Nanobody variants against a RelE/ParE family toxin

The target is a RelE/ParE family toxin from a toxin-antitoxin system of Rhizobiaceae. The site is mostly helical, with a short stretch of strand, and combines a hydrophobic patch with polar and charged residues.

Target sequence: MKYTVRLSVAAQRDIDALVDYLVVHAGEPVAQAYIDRLQTFLKGFQSFPKRGTVRSEIRDGLRIVGFERSLSIAFTVKGETVYILRVMSGGQELRLYDE

Starting binder, a 125-residue nanobody: EVQLVESGGGVVQPGRSLRLSCAASGFSFSYSWMHWVRQAPGKGLEWIGNINDGGTTYYNPSLKSLVTISRDDSTNTLYLQMNSLRAEDTAIYYCARTYWFLQSSPGDIRRAISWGKGTLVTVSS

Predicted complex (target, then binder):
Amino acid sequence: MKYTVRLSVAAQRDIDALVDYLVVHAGEPVAQAYIDRLQTFLKGFQSFPKRGTVRSEIRDGLRIVGFERSLSIAFTVKGETVYILRVMSGGQELRLYDE
Amino acid sequence: EVQLVESGGGVVQPGRSLRLSCAASGFSFSYSWMHWVRQAPGKGLEWIGNINDGGTTYYNPSLKSLVTISRDDSTNTLYLQMNSLRAEDTAIYYCARTYWFLQSSPGDIRRAISWGKGTLVTVSS
Repeated sequence: MKYTVRLSVAAQRDIDALVDYLVVHAGEPVAQAYIDRLQTFLKGFQSFPKRGTVRSEIRDGLRIVGFERSLSIAFTVKGETVYILRVMSGGQELRLYDE
Repeated sequence: EVQLVESGGGVVQPGRSLRLSCAASGFSFSYSWMHWVRQAPGKGLEWIGNINDGGTTYYNPSLKSLVTISRDDSTNTLYLQMNSLRAEDTAIYYCARTYWFLQSSPGDIRRAISWGKGTLVTVSS
């Protein structure tokens, strides 16, 4: 079974900001290598959608998974689709309502 | 380490066909969305089309009938087939890659992270 992976507008903006930050502070080769690994990780949701920890106390159906101890990825699984809601840097508090 | 190398350019006569290749290394080609972009002398970049990781293609409407994009994930190679070439198709042809999760539309190359050096195609009699 292969799930569809979709990113919210907020999650796309989160990743855009991350790319900009990494290019400025670590340089383009480092940023490219990091985002390449993130791509592979996000593709993994197609086969392994129910990763991470269920956090229903925050929002019904919410799951959080870490990536390389640097990001927290908030997502839900509905039907055959994984919805990536936010991609947050380490040390930041989880904010799902940030519009 | 990451490389995109275009080949197959050269001088061709009007009306002929030409197939360009882009050899990729140093990244997960099969996961990447791949694009062809060209730049005619003295002009800006013109997006030709793309092919996603599932093999679905999208084309610039003005070029759709003249070009075909394909990929071979077993050899990490992107292809551009061009037919009925005209003098206005003279350009440097580039391949580029984008991440599927950073695109808002098929022609969106604002986040292109890797570009080849290009291959020159000259169409002249």

Numbering runs sequentially along each chain and follows no antibody scheme. The target's hydrophobic patch includes V5, L7, I15, I35 and L42, with acidic D16, D20 and D36 and basic K43 nearby. Each trial alters the baseline, meaning the best design so far. All structures and effects on binding here come from computation, not measurement.

Trial 1. The binder is changed by Y99L in CDR3, where the tyrosine lies against target I35, D36 and Q39 and hydrogen-bonds to D36 and the Q32 backbone. What follows for predicted binding is enhancement, and this variant becomes the baseline. Leucine keeps I35 and Q39 but gives up the hydrogen bonds. Elsewhere, some CDR3 contacts lapse while binder V2 reaches target Q32 and binder S28 bonds to D36, so the gain may come from the interface resettling.

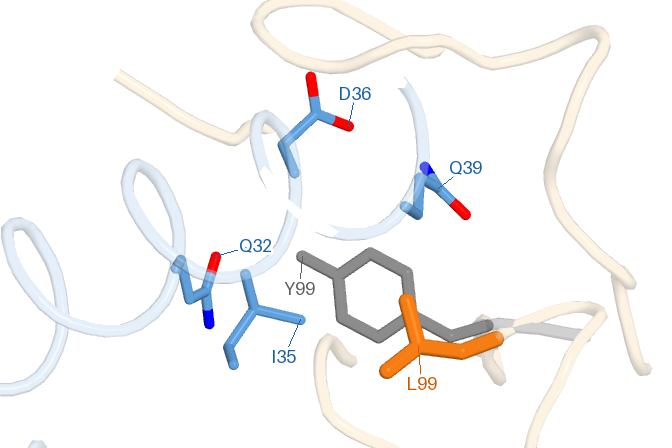
Y99L beside target Q32, I35, D36 and Q39, with the old side chain gray, the new one orange and target residues blue. These views use one predicted model apiece and draw its polar contacts as dashes; some don't hold up in repeat predictions, and the text doesn't count them.

Trial 2. S32F replaces a CDR1 serine that grazes target Q39, and F101L replaces a CDR3 ring resting on target L7, I15, Q39 and L42. The pair is predicted to impair binding severely and is dropped. No reliable bound structure emerges, so contacts cannot show which change is responsible.

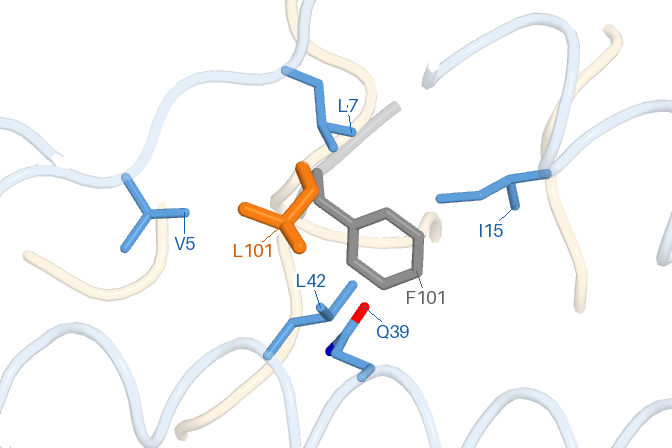
F101L with target V5, L7, I15, Q39 and L42.

Trial 3. W100N, L102Y and S114T all fall in CDR3. W100 covers target V5, Q39, L42 and K43, L102 meets Q12 and I15, and S114 brushes Q32. Scoring the variant suggests much poorer binding, and the baseline stays. The binder cannot be placed with confidence. Losing tryptophan's broad surface is a plausible cause, though it is not isolated.

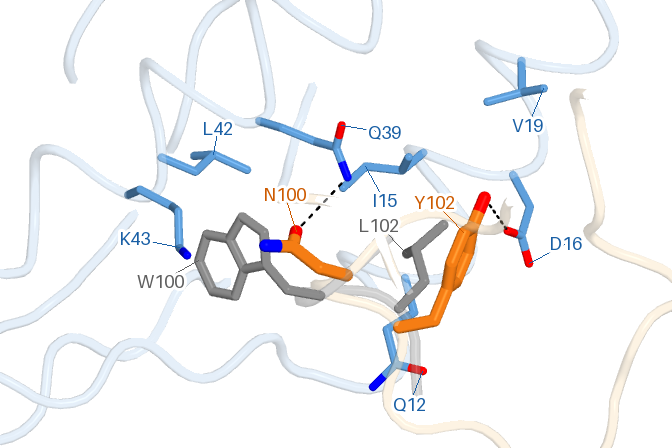
W100N and L102Y with target Q12, I15, Q39, L42 and K43.

Trial 4. F101L is paired with S104R, also in CDR3. F101 sits on the target's hydrophobic patch, while S104 has no lasting contact. The substitutions are roughly neutral for predicted affinity and are not kept. L101 retains the ring's partners and adds target L38 and a backbone hydrogen bond to Q39. R104 forms a salt bridge with target D16 and bonds to the Q12 backbone. The loss of the binder's V2 and S28 contacts may offset these gains.

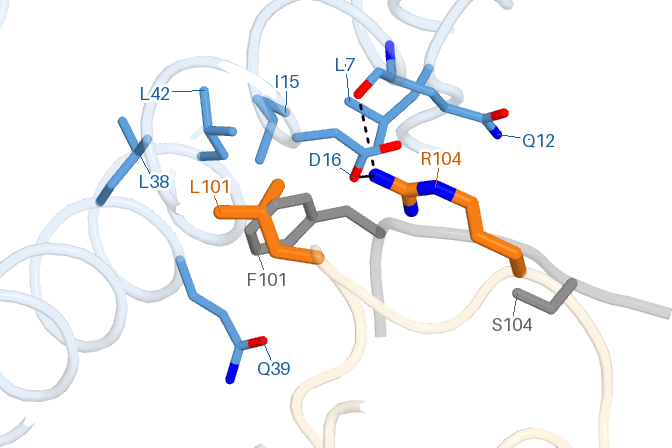
F101L and S104R with target L7, Q12, I15, D16, L38, Q39 and L42.

Trial 5. F101L and S104R are joined by I113S, at a CDR3 residue whose backbone hydrogen-bonds to target Q32. Against the target, this variant is predicted to perform better than the baseline, and all three changes carry forward. The binder shifts, S113 only skims Q32, and L101 adds target I35 to the contacts seen in trial 4. Only I113S separates the two trials, so it makes the difference in this setting, perhaps because a smaller side chain lets the loop settle differently.

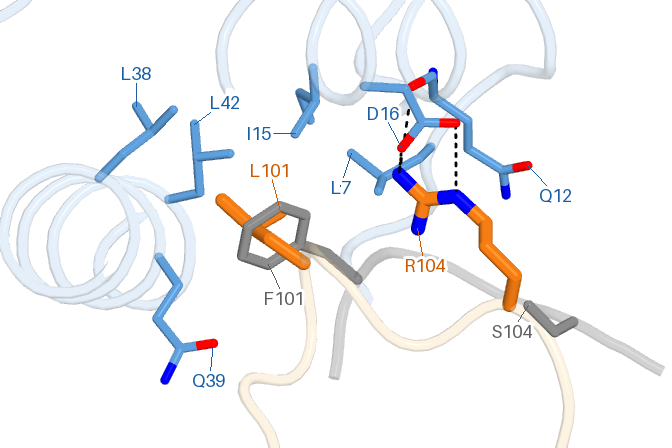
F101L and S104R near target Q12, I15, D16, L38 and Q39.

Trial 6. R104L replaces the arginine that engages target Q12 and D16. It seems from the prediction that this change, placed in the baseline, is highly unfavorable to binding, and it is discarded. No dependable complex is found. Leucine's side chain can form neither a salt bridge nor a hydrogen bond, which suggests that these polar links help anchor the loop.

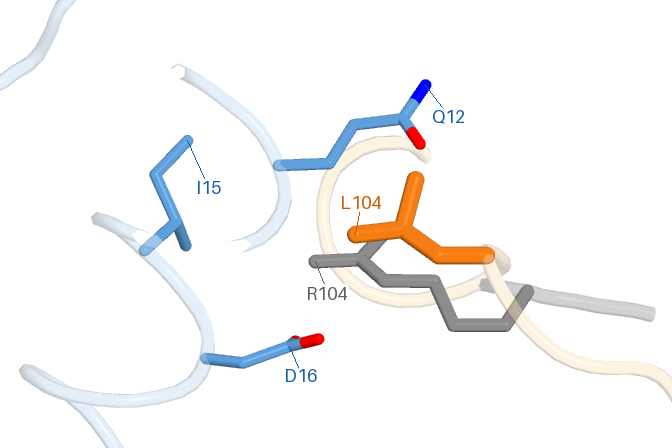
R104L with target Q12, I15 and D16.

Trial 7. The binder is changed by L101F and R104S, restoring the starting residues opposite the target's hydrophobic patch and its Q12 and D16. What follows for predicted binding is severe impairment, so the baseline holds. The binding geometry is uncertain. Removing the arginine could suffice, as in trial 6, and the benefit of S113 appears to depend on L101, R104 or both.

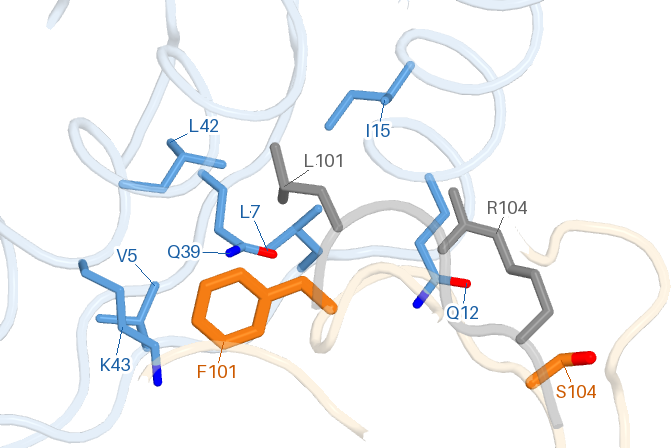
L101F and R104S with target L7, Q12, I15, Q39 and L42.

Trial 8. S32F and L99F introduce two aromatic rings. Binder S32 currently has no stable partner, and L99 lies along target Q32, I35, D36 and Q39. The pair is expected to improve binding and enters the baseline. F99 keeps the same partners and F32 lightly touches D36 and Q39, although binder R97 loses its salt bridge to D36. The ring at 99 may cover the helix more fully, but neither change is tested alone. S32F also appeared in trial 2, so its surroundings evidently matter.

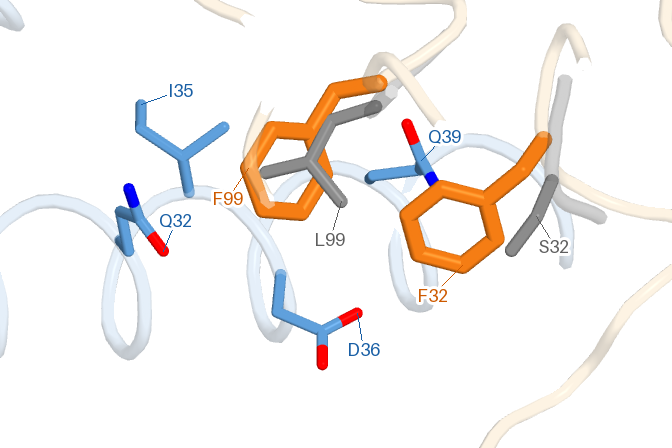
L99F and S32F with target Q32, I35, D36 and Q39.

Trial 9. Y31F removes the hydroxyl from a CDR1 tyrosine lying on target T40 and K43, and L102H replaces a leucine touching target V19 and I35. Scoring the pair suggests far poorer binding, and neither is kept. The modelled placement is unreliable. Polar histidine may suit those hydrophobic partners badly, though the missing hydroxyl could also contribute.

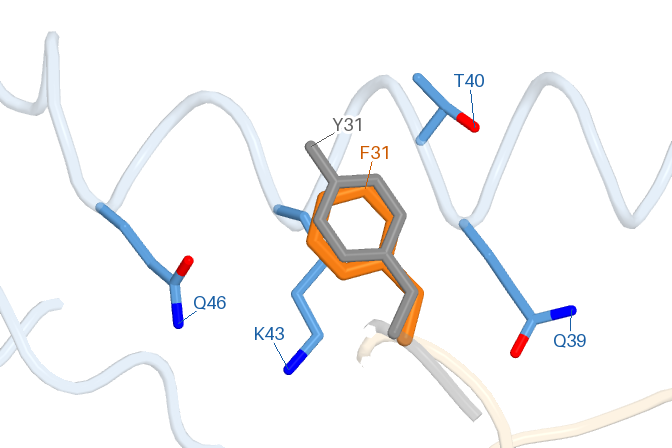
Y31F with target Q39, T40, K43 and Q46.

Trial 10. F99Y adds a hydroxyl to the ring on target Q32, I35, D36 and Q39, while S113A removes one from the residue skimming Q32. The substitutions enhance predicted affinity and give the new baseline. Y99 preserves the packing and hydrogen-bonds to D36, and the A113 backbone bonds to Q32. Either bond could explain the gain. Tyrosine lost to leucine in trial 1, so its value may depend on the rest of the loop.

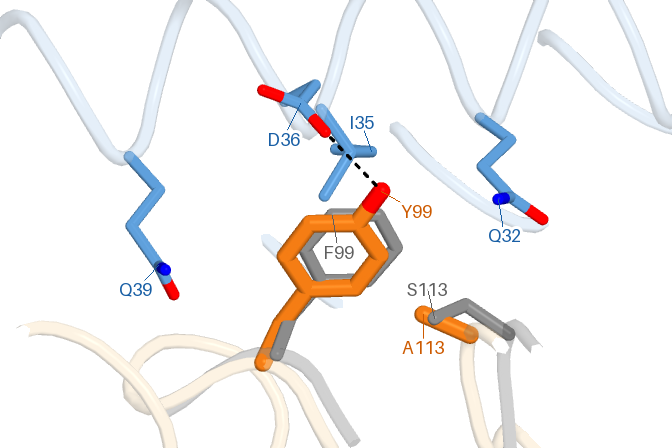
F99Y and S113A with target Q32, I35, D36 and Q39.

Trial 11. Y31T, R97H and W100V each shrink a side chain. Y31 contacts target Q39, T40 and K43, R97 in CDR3 grazes Q32 and D36, and W100 spans V5, L7, Q39, L42 and K43. Against the target, the variant is predicted to perform far worse than the baseline and is set aside. It has no convincing bound arrangement. Valine probably cannot fill the tryptophan's place, but the other changes confound that reading.

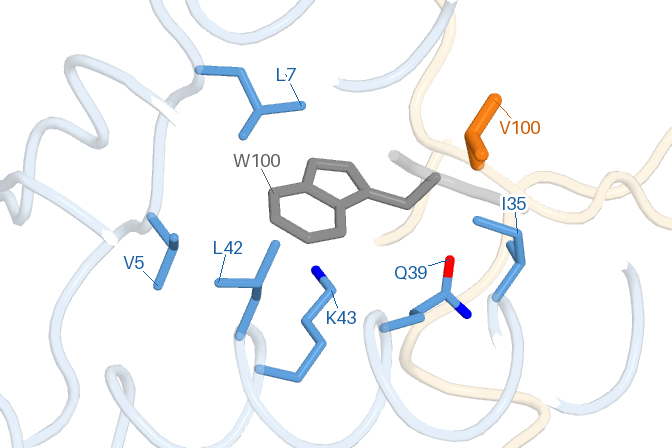
W100V, overlaid on the baseline's pose, with target V5, L7, Q39, L42 and K43.

Trial 12. Y31D, Y99S and R104S replace the ring on target T40 and K43, the ring on I35 and D36, and the arginine at Q12 and D16. In the baseline, the combination seems very unfavorable to computed binding and is not adopted. No trustworthy structure results. Losing aromatic packing together with a salt bridge is a likely reason.

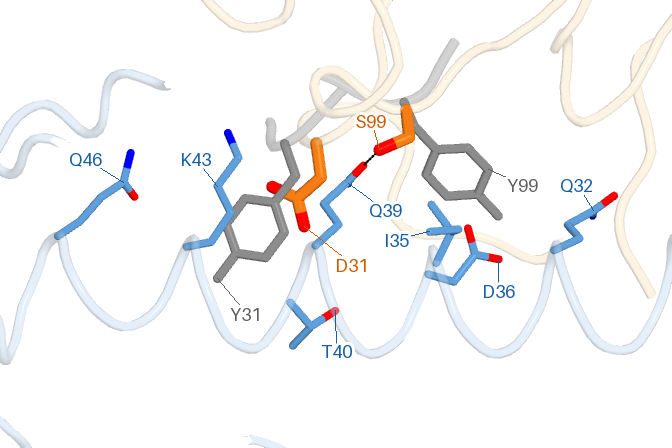
Y99S and Y31D with target I35, D36, Q39, T40 and K43.

Trial 13. The binder is changed by D53G, at the CDR2 aspartate that pairs with target K43. What follows for predicted binding is a large impairment, and D53 stays. The variant's position on the target is unresolved. This single change points to an important salt bridge, although glycine may also loosen the loop.

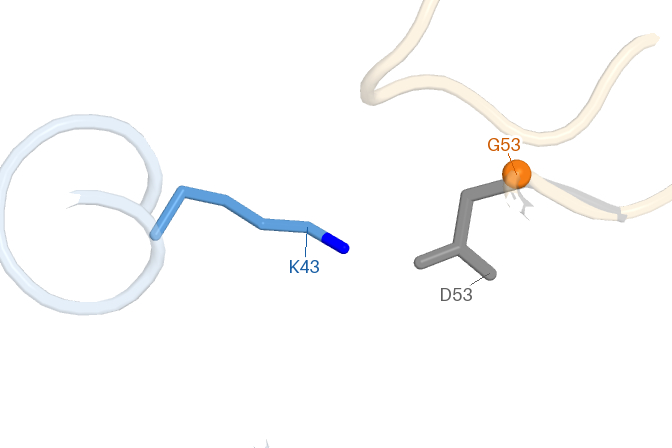
D53G, overlaid on the baseline's pose, with target K43.

Trial 14. Y31D replaces the ring on target T40 and K43, and L101F enlarges the leucine among target I15, I35, L38 and Q39. The pair is expected to impair binding greatly and is dropped. D31 forms a salt bridge with K43 but leaves T40. F101 reaches L7 and L42 but loses L38 and its backbone bond to Q39, while binder R104 loses its bond to Q12. The new contacts apparently fail to repay those lost.

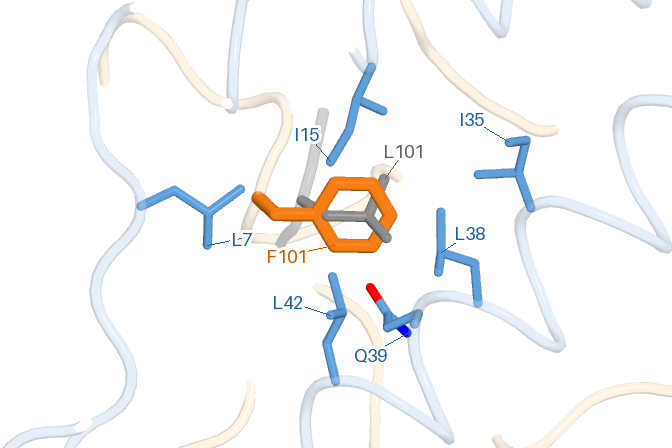
L101F with target L7, I15, I35, L38, Q39 and L42.

Trial 15. Y31H and R104T come with R111Y in CDR3. Y31 rests on target T40 and K43, R104 holds Q12 and D16, and R111 touches V19 and forms salt bridges with D16 and D20. Scoring the variant suggests much poorer binding, leaving the baseline in place. H31 keeps K43 but loses T40, and neither T104 nor Y111 makes steady contact. Leaving the target's two aspartates without positive partners probably accounts for much of the loss.

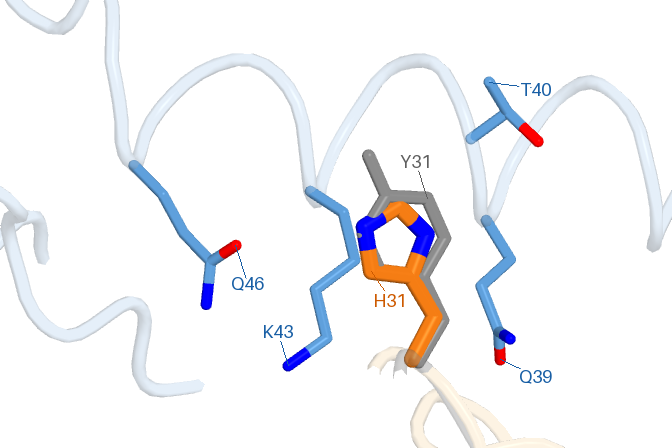
Y31H with target Q39, T40, K43 and Q46.

Trial 16. Y31D and Y99P replace the tyrosines lying along the target from Q32 to K43, and R104K replaces the arginine at Q12 and D16. The substitutions sharply reduce predicted affinity and are discarded. D31 bonds to T40 and pairs with K43, K104 keeps D16 but loses Q12, and P99 touches only I35. Proline offers less surface and constrains the backbone, which may disturb CDR3.

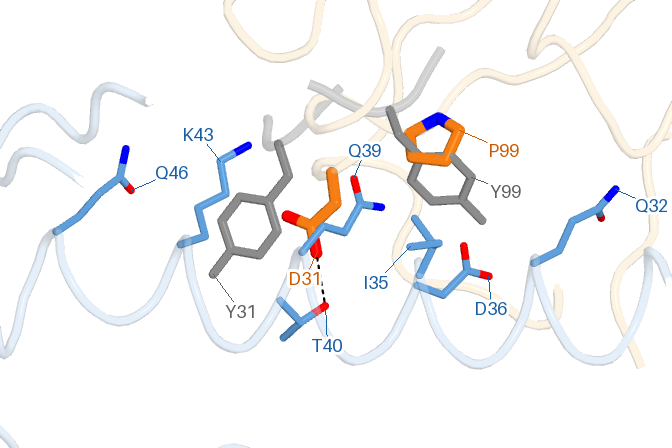
Y31D and Y99P with target Q32, I35, D36, T40 and K43.

Trial 17. R111K changes the arginine that contacts target D16, V19 and D20. Against the target, the variant is predicted to perform on par with the baseline, which keeps its arginine. K111 only brushes D16, so the contacts do not explain the tolerance. Perhaps a nearby positive charge is enough, or these salt bridges contribute little.

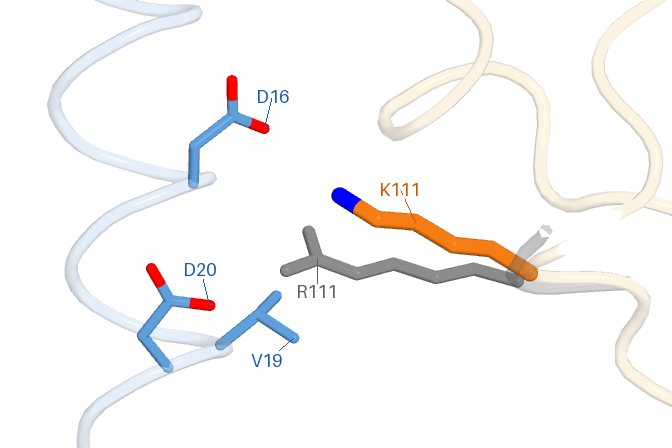
R111K with target D16, V19 and D20.

Trial 18. Y31F alters the residue on target Q39, T40 and K43, and R97Y replaces an arginine in marginal contact with Q32 and D36. It seems that the pair, placed in the baseline, is unfavorable to predicted binding, and it is not kept. F31 retains its packing but loses the backbone bond to Q39, and Y97 has no consistent partner. That lost bond, or the loss of positive charge near D36, could be responsible.

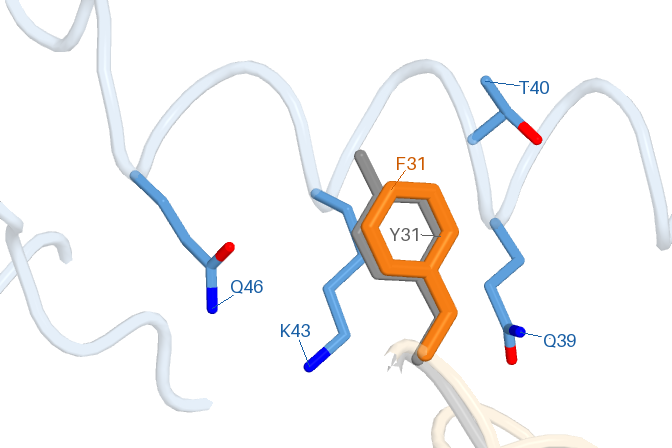
Y31F beside target Q39, T40, K43 and Q46.

Trial 19. The binder is changed by Y31D and Y99P, removing the rings on target T40 and K43 and on Q32, I35, D36 and Q39. What follows for predicted binding is severe impairment, and the baseline stands. D31 again pairs with K43, but P99 meets only I35, binder W100 loses V5, and A113 loses Q32. The pair is therefore damaging even without the R104K of trial 16, probably through lost packing.

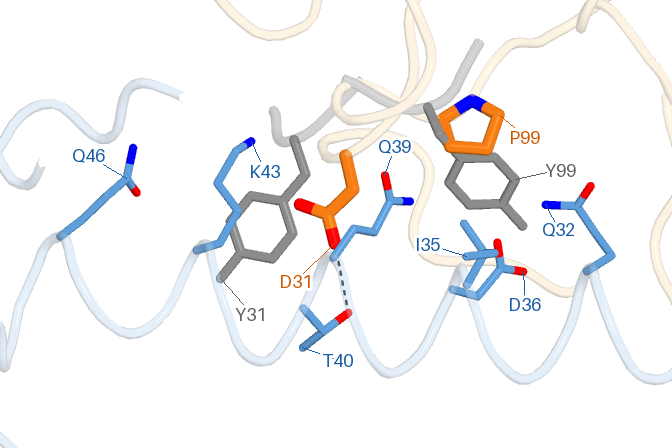
Y99P and Y31D with target Q32, I35, D36, Q39, T40 and K43.

The best design overall is that of trial 10, which is predicted to bind far better than the start and has a confidently modelled interface. It carries S32F, F101L, S104R and I113A, with position 99 back at tyrosine.

Final sequence: EVQLVESGGGVVQPGRSLRLSCAASGFSFSYFWMHWVRQAPGKGLEWIGNINDGGTTYYNPSLKSLVTISRDDSTNTLYLQMNSLRAEDTAIYYCARTYWLLQRSPGDIRRAASWGKGTLVTVSS

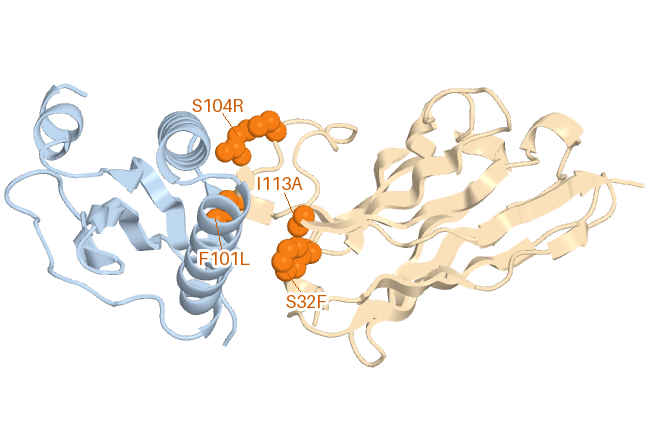
The final complex, with the target pale blue, the binder pale orange and side chains that differ from the start as orange spheres.

The predictions favor a binder whose CDR3 covers the target's hydrophobic patch, with complementary charges on either side. At the center they favor an aromatic residue at 99 along target I35 and D36, tryptophan at 100 over V5, L7 and L42, and leucines at 101 and 102. A small residue at 113 helps when L101 and R104 are present, and phenylalanine at 32 fits this combination. Most of these preferences rest on grouped changes, so they are best taken as a set.

The clearest single-position evidence supports binder R104 facing target Q12 and D16, and binder D53 facing target K43. Position 111 accepts either arginine or lysine. Tyrosine is the safest choice at 31, since every variant replacing it fares worse, although it is never changed alone.

The predictions argue against removing the charge at 53 or 104, and against combinations that put a small residue at 100, serine or proline at 99, or a polar ring at 102. They also caution against judging a design by an added salt bridge: the variants in which D31 pairs with target K43 are all predicted to bind much more weakly.